Biochemist: This site mixes greasy side chains with charged ones, so a binder must cover the former without burying the latter unpaired. It belongs to a DUF4157 domain-containing protein from Chitinophagaceae.

The target: MLPPQVIVVENAWLAKIAALKMGSQRVAMVVGRRIYLWGVNKADFLQQPAWVKHELAHVAQYQRYGVVKFLILYVFEWIKNGYYNNRFEVEARAAEQVP

The starting nanobody: QVQLVESGGGLVQAGGSLRLSCAASGFDLDKAIVHWYRQAPGKEREWVAAIDVSGDSTHYADSVKGRFTISRDNAKNTVYLQMNSLKPEDTAVYYCNVRYPPFILASFMYWGQGTQVTVSA

Modelled complex:
């Protein structure tokens, strides 16, 4: 179940760009309170609880820092520690395990 | 529609073999990292094996090394877990997990629904 302030946007052009960069046909991408989907519909996304929890962790990070500041911090973490060890991605992966 | 479906589980006597299948529809497994996990009743989910995108490099948990083999058939969009010399301790629900290498705040991952493996003494 999604928090009421979170908006899922299907067939999102921004998410399509991310999918192309990843080499994936299907993606979820968070900006602010919006979860942009490409290649997967909302119903199928919502039936993947671990994936949903991962993206909601990013929504919470945006809420905590604000959009601009979070993006700056995220990119800095990526440059310093890489994607896998980026502390915001570590936090999002940990959120997948919470019931 | 996106689906990831495990099959091939069942009841087998100790020392027996099973081959689990993880079949995908709606996306390609050949661009993904595929993991097998298992969860026994009352225990936490544990990692079993993985096959990566680069040249079918494979990895195994110590508890299954030498007994289990993960493999990929890209023509069938399917990953297999061949389980030999099964022990009662291998009894669990086995799950397939798929992840693509990520891009900035963008991800793709899927869990299958699981297939039951029961190994009787």
């Amino acid at each position: 179940m999604l928090p009421p302030q979170v908006i899922v946007v299907e067939n999102a052009w921004l998410a399509k760009i991310a999918a192309l960069k990843m080499g994936s046909q299907r993606v979820a991408m968070v900006v602010g309170r919006r979860i942009y989907l490409w290649g997967v519909n909302k119903a199928d996304f919502l039936q993947q609880p671990a994936w949903v929890k991962h993206e909601l962790a990013h929504v919470a990070q945006y809420q905590r820092y604000g959009v601009v500041k979070f993006l700056i911090l995220y990119v800095f973490e990526w440059i310093k520690n890489g994607y896998y060890n980026n502390r915001f991605e570590v936090e999002a992966r940990a959120a997948e395990q919470v019931p | 529609q996106v689906q990831l479906v495990e099959s091939g589980g069942g009841l087998v006597q100790a020392g027996g073999s099973l081959r689990l299948s993880c079949a995908a529809s709606g996306f390609d497994l050949d661009k993904a990292i595929v993991h097998w996990y298992r969860q026994a009743p009352g225990k936490e989910r544990e990692w079993v094996a993985a096959i990566d995108v680069s040249g079918d490099s494979t990895h195994y948990a110590d508890s299954v090394k030498g007994r289990f083999t993960i493999s990929r058939d890209n023509a069938k969009n399917t990953v297999y877990l061949q389980m030999n010399s099964l022990k009662p301790e291998d009894t669990a629900v086995y799950y397939c997990n798929v992840r693509y290498p990520p891009f900035i705040l963008a991800s793709f991952m899927y869990w299958g629904q699981g297939t039951q493996v029961t190994v009787s003494a």

Structural biologist: The structures are models, so every effect on binding is computed, not measured. Numbering runs sequentially along each chain. Replaced residues are always the binder's, and the partners they touch are the target's.

Biochemist: The first trial makes Arg99→Leu, Pro102→Gly and Ser107→Thr in CDR3. Arg99 salt-bridges Glu96, Pro102 rests on Tyr83, and Ser107 hydrogen-bonds to Trp51, Glu55 and Ala28's backbone.

Structural biologist: It ranks higher than the start and becomes the incumbent. The pose shifts: Leu99 lies against Trp51 and Glu96, Gly102 makes little contact, and Thr107 trades Trp51 for His54. Binder His35 now bonds to Glu96, perhaps compensating for the lost bridge.

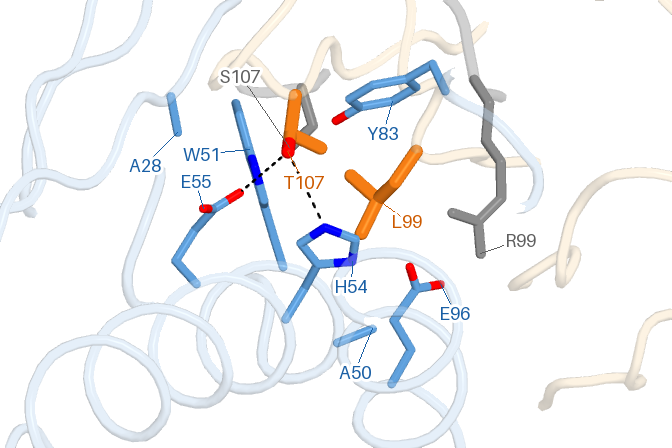
Ser107→Thr and Arg99→Leu near target Trp51, His54 and Glu96, with old side chains gray, new ones orange and target residues blue. Each close-up shows one of several predicted models, with close polar atoms joined by dashes; the discussion ignores those that don't recur across predictions.

Biochemist: What about Leu99→Gly, at Trp51 and Glu96, with Gly102→Tyr, where glycine grazes Met22 and Tyr83?

Structural biologist: That ranks far lower. No reliable pose emerges, so contacts cannot explain it.

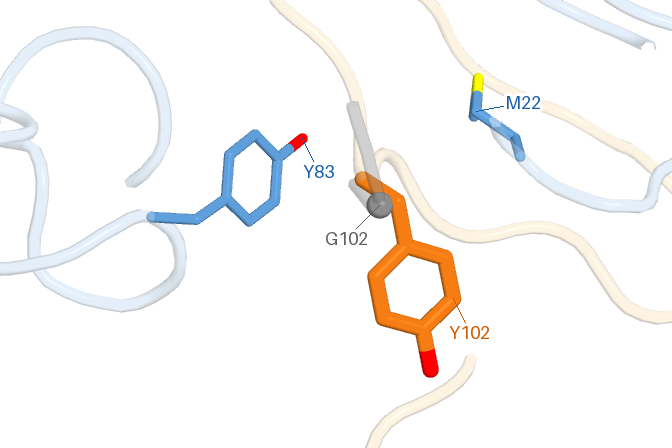
Gly102→Tyr beside target Met22 and Tyr83.

Biochemist: Next come Thr107→Ile and Phe108→Trp. Thr107 bonds to His54 and Glu55; Phe108 now touches Ala18, Met22, Ser24 and Val27.

Structural biologist: The pair is predicted to bind far worse, and its placement is uncertain. Losing the hydroxyl or enlarging the ring could be responsible.

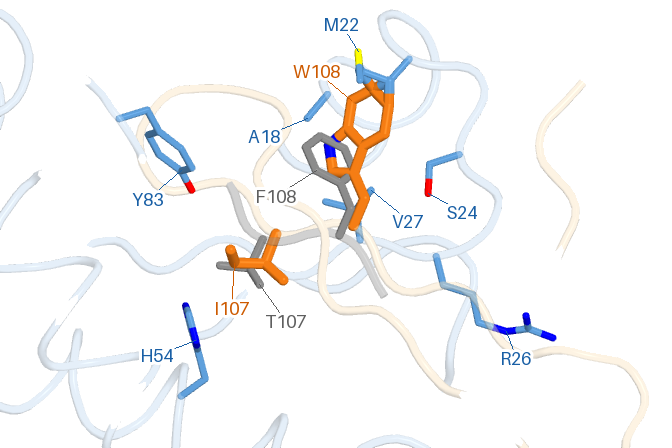
Thr107→Ile and Phe108→Trp near target Met22, Val27 and His54.

Biochemist: And Ala50→Val in CDR2, with Leu99→Gln and Leu105→Ile? Binder Ala50 brushes Gln97, Leu99 covers Trp51 and Glu96, and Leu105 meets Tyr74.

Structural biologist: They underperform badly in silico. Again the model gives no trustworthy complex to interpret.

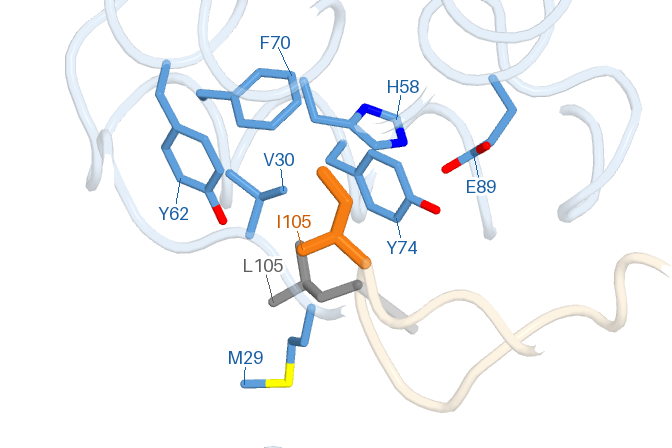
Leu105→Ile near target His58, Tyr62 and Tyr74.

Biochemist: Take Val53→Asp in CDR2, where valine has no stable partner, with Phe108→Ala, against Ala18, Met22, Ser24 and Val27.

Structural biologist: This is far superior by the score, and both carry forward. Asp53 hydrogen-bonds to Tyr84, Ala108 only skims the target, and binder Leu105 regains a backbone bond to Val30. The new bond may help, or the smaller side chain may let CDR3 settle.

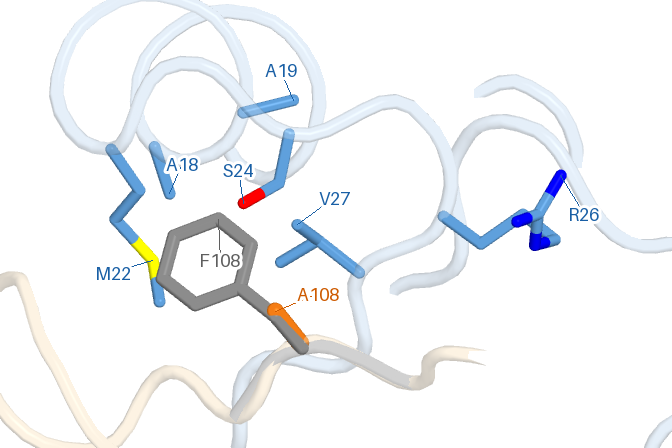
Phe108→Ala near target Met22, Ser24 and Val27.

Biochemist: Now Asp30→Met in CDR1, Asp53→Phe and Leu105→Tyr. Asp30 grazes Tyr84, Asp53 bonds to it, and Leu105 nestles among His58, Tyr62, Phe70 and Tyr74.

Structural biologist: Together they are expected to hurt. Met30 finds no partner, Phe53 loses the hydrogen bond, and Tyr105 moves to Leu71 and Tyr74, dropping the Val30 backbone bond. Binder Thr107 also releases Glu55, so lost polar pairing is a plausible cause.

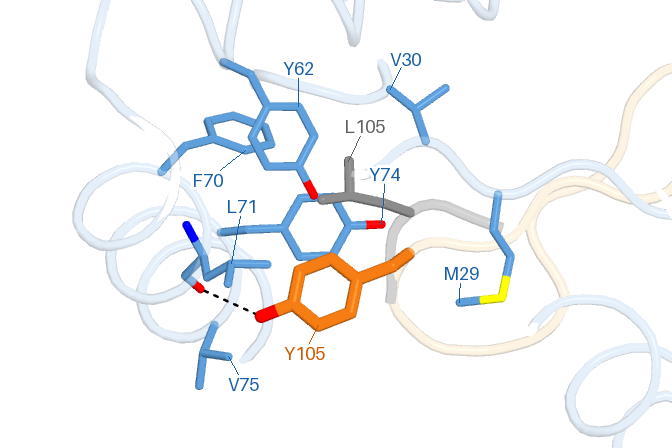
Leu105→Tyr near target Val30, Leu71 and Tyr74.

Biochemist: How about Lys31→Met, Pro101→Ile and Met109→Trp? Lys31 in CDR1 leans on Tyr84, Pro101 on Tyr83 and Glu89, and Met109 on Trp51 while pairing backbones with Arg26.

Structural biologist: The design ranks far below the incumbent. Those contacts survive, Ile101 adds His54, and Trp109 adds Gln48 and Ala50. Binder Thr107 loses its His54 bond, however, so the added bulk may disturb the loop.

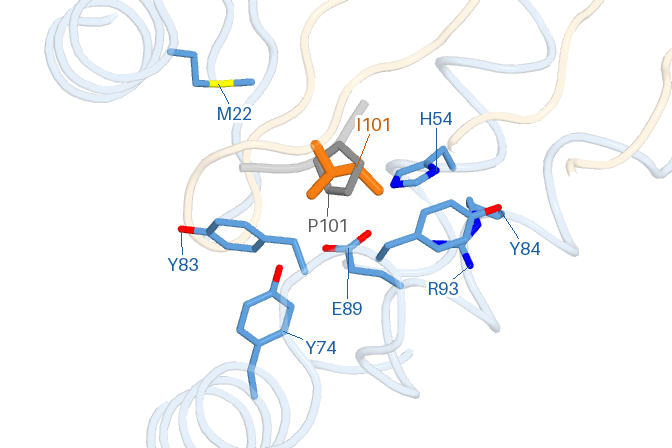
Pro101→Ile near target His54, Tyr83 and Glu89.

Biochemist: Consider Ile33→Gly, Asp52→Ser and Leu99→Lys. Ile33 in CDR1 touches Arg93 and Gln97, Asp52 in CDR2 scarcely reaches Gln97, and Leu99 contacts Trp51, His54 and Glu96.

Structural biologist: Predicted binding is much worse. Gly33 abandons its partners, Ser52 meets Tyr84, and Lys99 salt-bridges Glu96 but leaves both rings, while binder His35 loses its Glu96 bond. The bridge apparently cannot repay those losses.

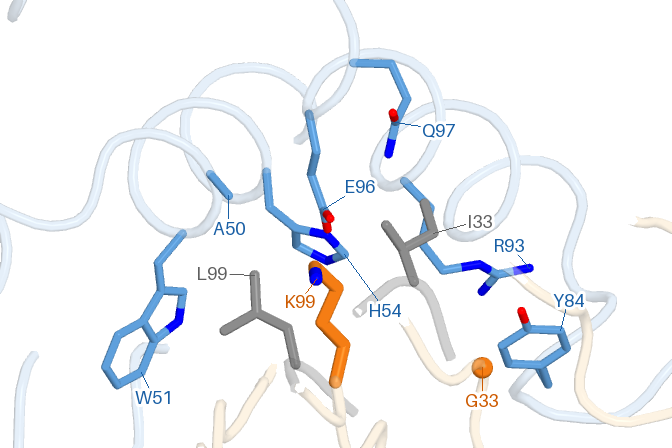
Leu99→Lys and Ile33→Gly near target Trp51, Arg93 and Glu96.

Biochemist: What of His59→Ser, Met109→Glu and Tyr110→Val? His59 in CDR2 rests on Gln97, Met109 meets Arg26 and Trp51, and Tyr110 bonds to Ser24.

Structural biologist: That is inferior by the score. Glu109 gains a salt bridge to Arg26, but Ser59 hardly reaches Gln97 and Val110 disengages. Binder framework contacts with Gln47 vanish too, and these losses may outweigh the gain.

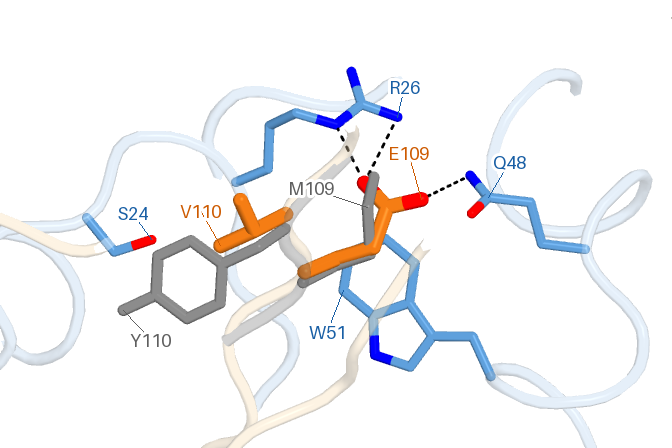
Met109→Glu and Tyr110→Val near target Ser24, Arg26 and Trp51.

Biochemist: And Ile33→Asn alone, where isoleucine presses on Arg93 and Gln97?

Structural biologist: It outperforms the incumbent in silico and takes its place. Asn33 hydrogen-bonds to Glu96 and Arg93's backbone, while binder Asp53 gains a salt bridge to Arg93. An amide probably satisfies polar groups that a hydrocarbon merely covers.

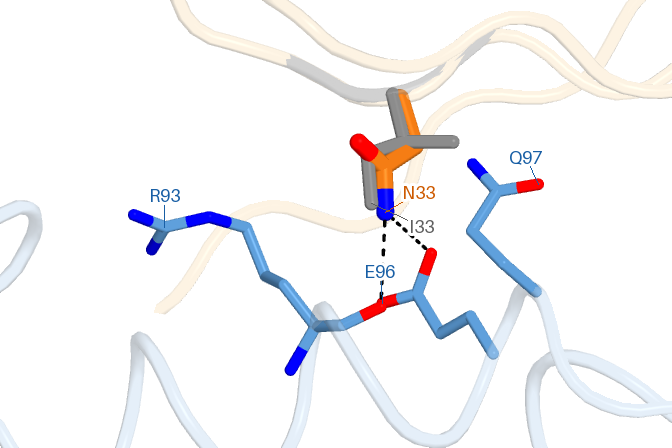
Ile33→Asn near target Arg93, Glu96 and Gln97.

Biochemist: Then Ala106→Phe, where CDR3 sits on Met29?

Structural biologist: It is expected to hurt greatly. Phe106 keeps Met29 and reaches Ala18, but binder Phe103 loses Ala18, Lys21 and Met29. The two rings seem to compete for one patch.

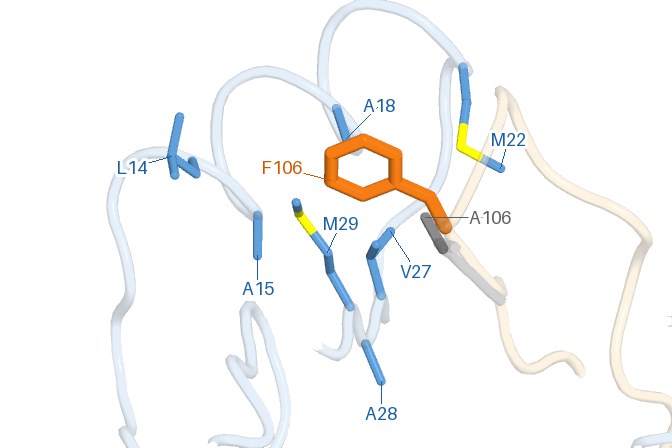
Ala106→Phe near target Ala18 and Met29.

Biochemist: Suppose Lys31→Arg, Pro101→Ser and Ile104→Leu. Lys31 touches Tyr84, Pro101 touches Tyr83 and Glu89, and Ile104 touches Tyr74.

Structural biologist: They rank about level, so the incumbent stays. Arg31 keeps Tyr84, Ser101 bonds to His54 and Glu89, and Leu104 takes over Met29 from binder Phe103 while its backbone bonds to Tyr74 and Tyr83. The exchanges may simply balance.

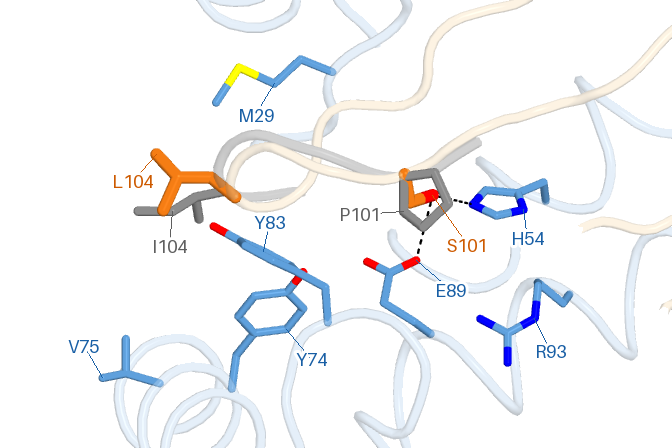
Ile104→Leu and Pro101→Ser near target Met29, His54 and Glu89.

Biochemist: What does Phe103→Met do? That ring covers Ala18, Lys21, Met22 and Met29.

Structural biologist: Predicted binding is essentially unchanged, and Phe103 stays. Methionine keeps all but Met29, although binder Leu105 slips from Val30, His58 and Tyr62. A flexible hydrophobe seems sufficient here.

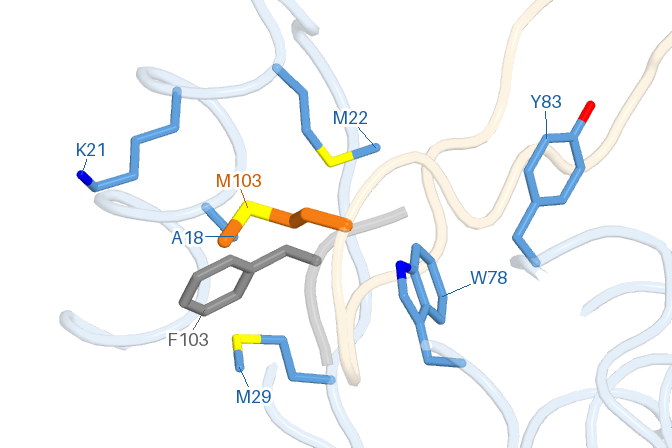
Phe103→Met near target Ala18, Lys21 and Met22.

Biochemist: Next are Asp52→Arg, Leu105→Gly and Tyr110→His. Asp52 has no steady partner, Leu105 packs among His58, Tyr62, Phe70 and Tyr74 with backbone bonds to Val30 and Tyr74, and Tyr110 bonds to Ser24.

Structural biologist: This ranks higher and becomes the incumbent. Arg52 and His110 touch only lightly, and Gly105 retains just the Tyr74 bond. Meanwhile binder Tyr100 gains Met22 and Ser24, and Phe103 reaches Ile17. Glycine may let the loop reseat, but no replacement can be credited alone.

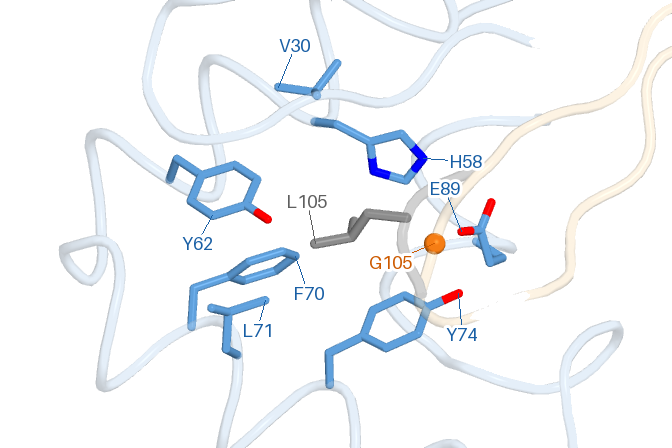
Leu105→Gly near target His58, Tyr62, Phe70 and Tyr74.

Biochemist: And Lys31→Asp, Arg52→Asp and Pro101→Phe? Lys31 lies on Tyr84, Arg52 brushes Arg93, Ala94 and Gln97, and Pro101 meets Tyr83 and Glu89.

Structural biologist: The set is far inferior by the score. Both aspartates make little or no contact, Phe101 swaps Tyr83 for Tyr84 and Arg93, and the binder framework loses Gln47, Pro49 and Val98. The ring may tilt the nanobody, or the added negative charge may be unwelcome.

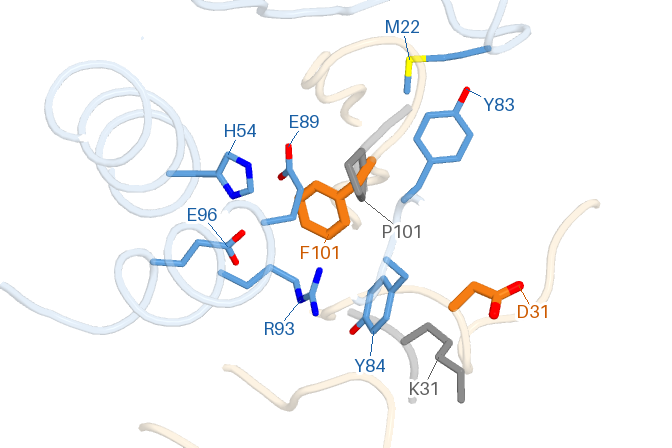
Pro101→Phe and Lys31→Asp near target Tyr83, Tyr84 and Glu89.

Biochemist: What about reverting with Asn33→Ile, at the bonds to Arg93 and Glu96?

Structural biologist: It is predicted to bind far worse. Isoleucine touches both residues but bonds to neither, supporting the inference that this spot needs a polar partner.

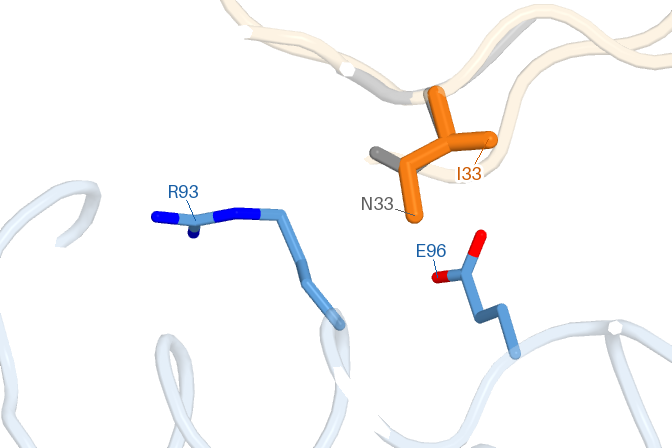
Asn33→Ile near target Arg93 and Glu96.

Biochemist: Now Pro101→Val, Ile104→Ser and Thr107→Ile. Pro101 rests on Tyr83 and Glu89, Ile104's backbone bonds to Tyr83, and Thr107 bonds to His54, Glu55 and Ala28's backbone.

Structural biologist: They underperform in silico. Val101 and Ser104 preserve their predecessors' contacts. Ile107 keeps Ala28 but covers Trp51, His54 and Glu55 without side-chain bonds, making the missing hydroxyl a likely cause.

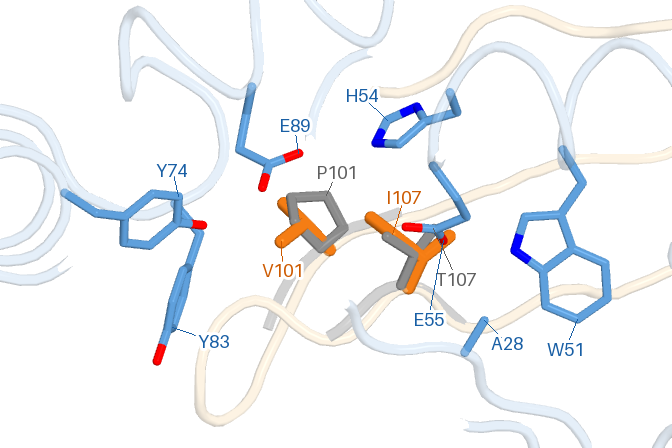
Thr107→Ile and Pro101→Val near target His54, Glu55 and Tyr83.

Biochemist: Which design is best overall?

Structural biologist: The incumbent carrying Asn33, Arg52, Asp53, Leu99, Gly102, Gly105, Thr107, Ala108 and His110. It ranks far above the start, with a confidently modelled interface.

Its sequence: QVQLVESGGGLVQAGGSLRLSCAASGFDLDKANVHWYRQAPGKEREWVAAIRDSGDSTHYADSVKGRFTISRDNAKNTVYLQMNSLKPEDTAVYYCNVLYPGFIGATAMHWGQGTQVTVSA

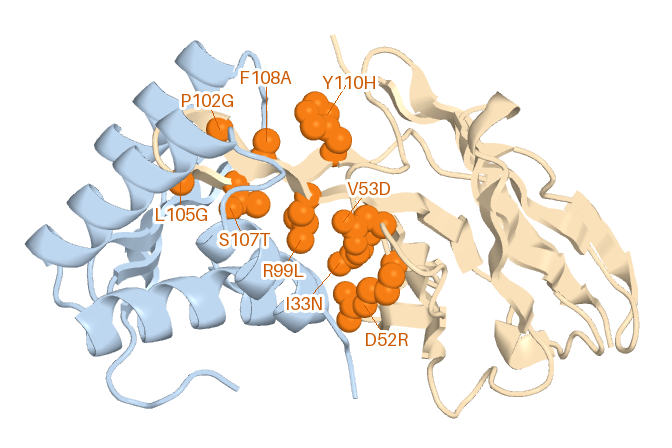
The whole final complex, with the target pale blue, the binder pale orange and side chains differing from the start as orange spheres.

Biochemist: So what does this target want?

Structural biologist: The predictions favor a CDR3 whose backbone pairs with target Ala28 and Arg26 through binder positions 107 and 109. They favor leucine at 99 against Trp51, phenylalanine or methionine at 103 over Ala18, Lys21 and Met22, and small residues at 102, 105, 106 and 108. Polar partners matter too: an amide at 33 for Arg93 and Glu96, a carboxylate at 53 for Tyr84 and Arg93, and a hydroxyl at 107 for His54 and Glu55.

Avoid isoleucine at 33 and phenylalanine at 106, the liabilities shown by single replacements. Large hydrophobes at 101 and isoleucine at 107 also look unfavorable, though that evidence, like most of the rest, comes from combined replacements.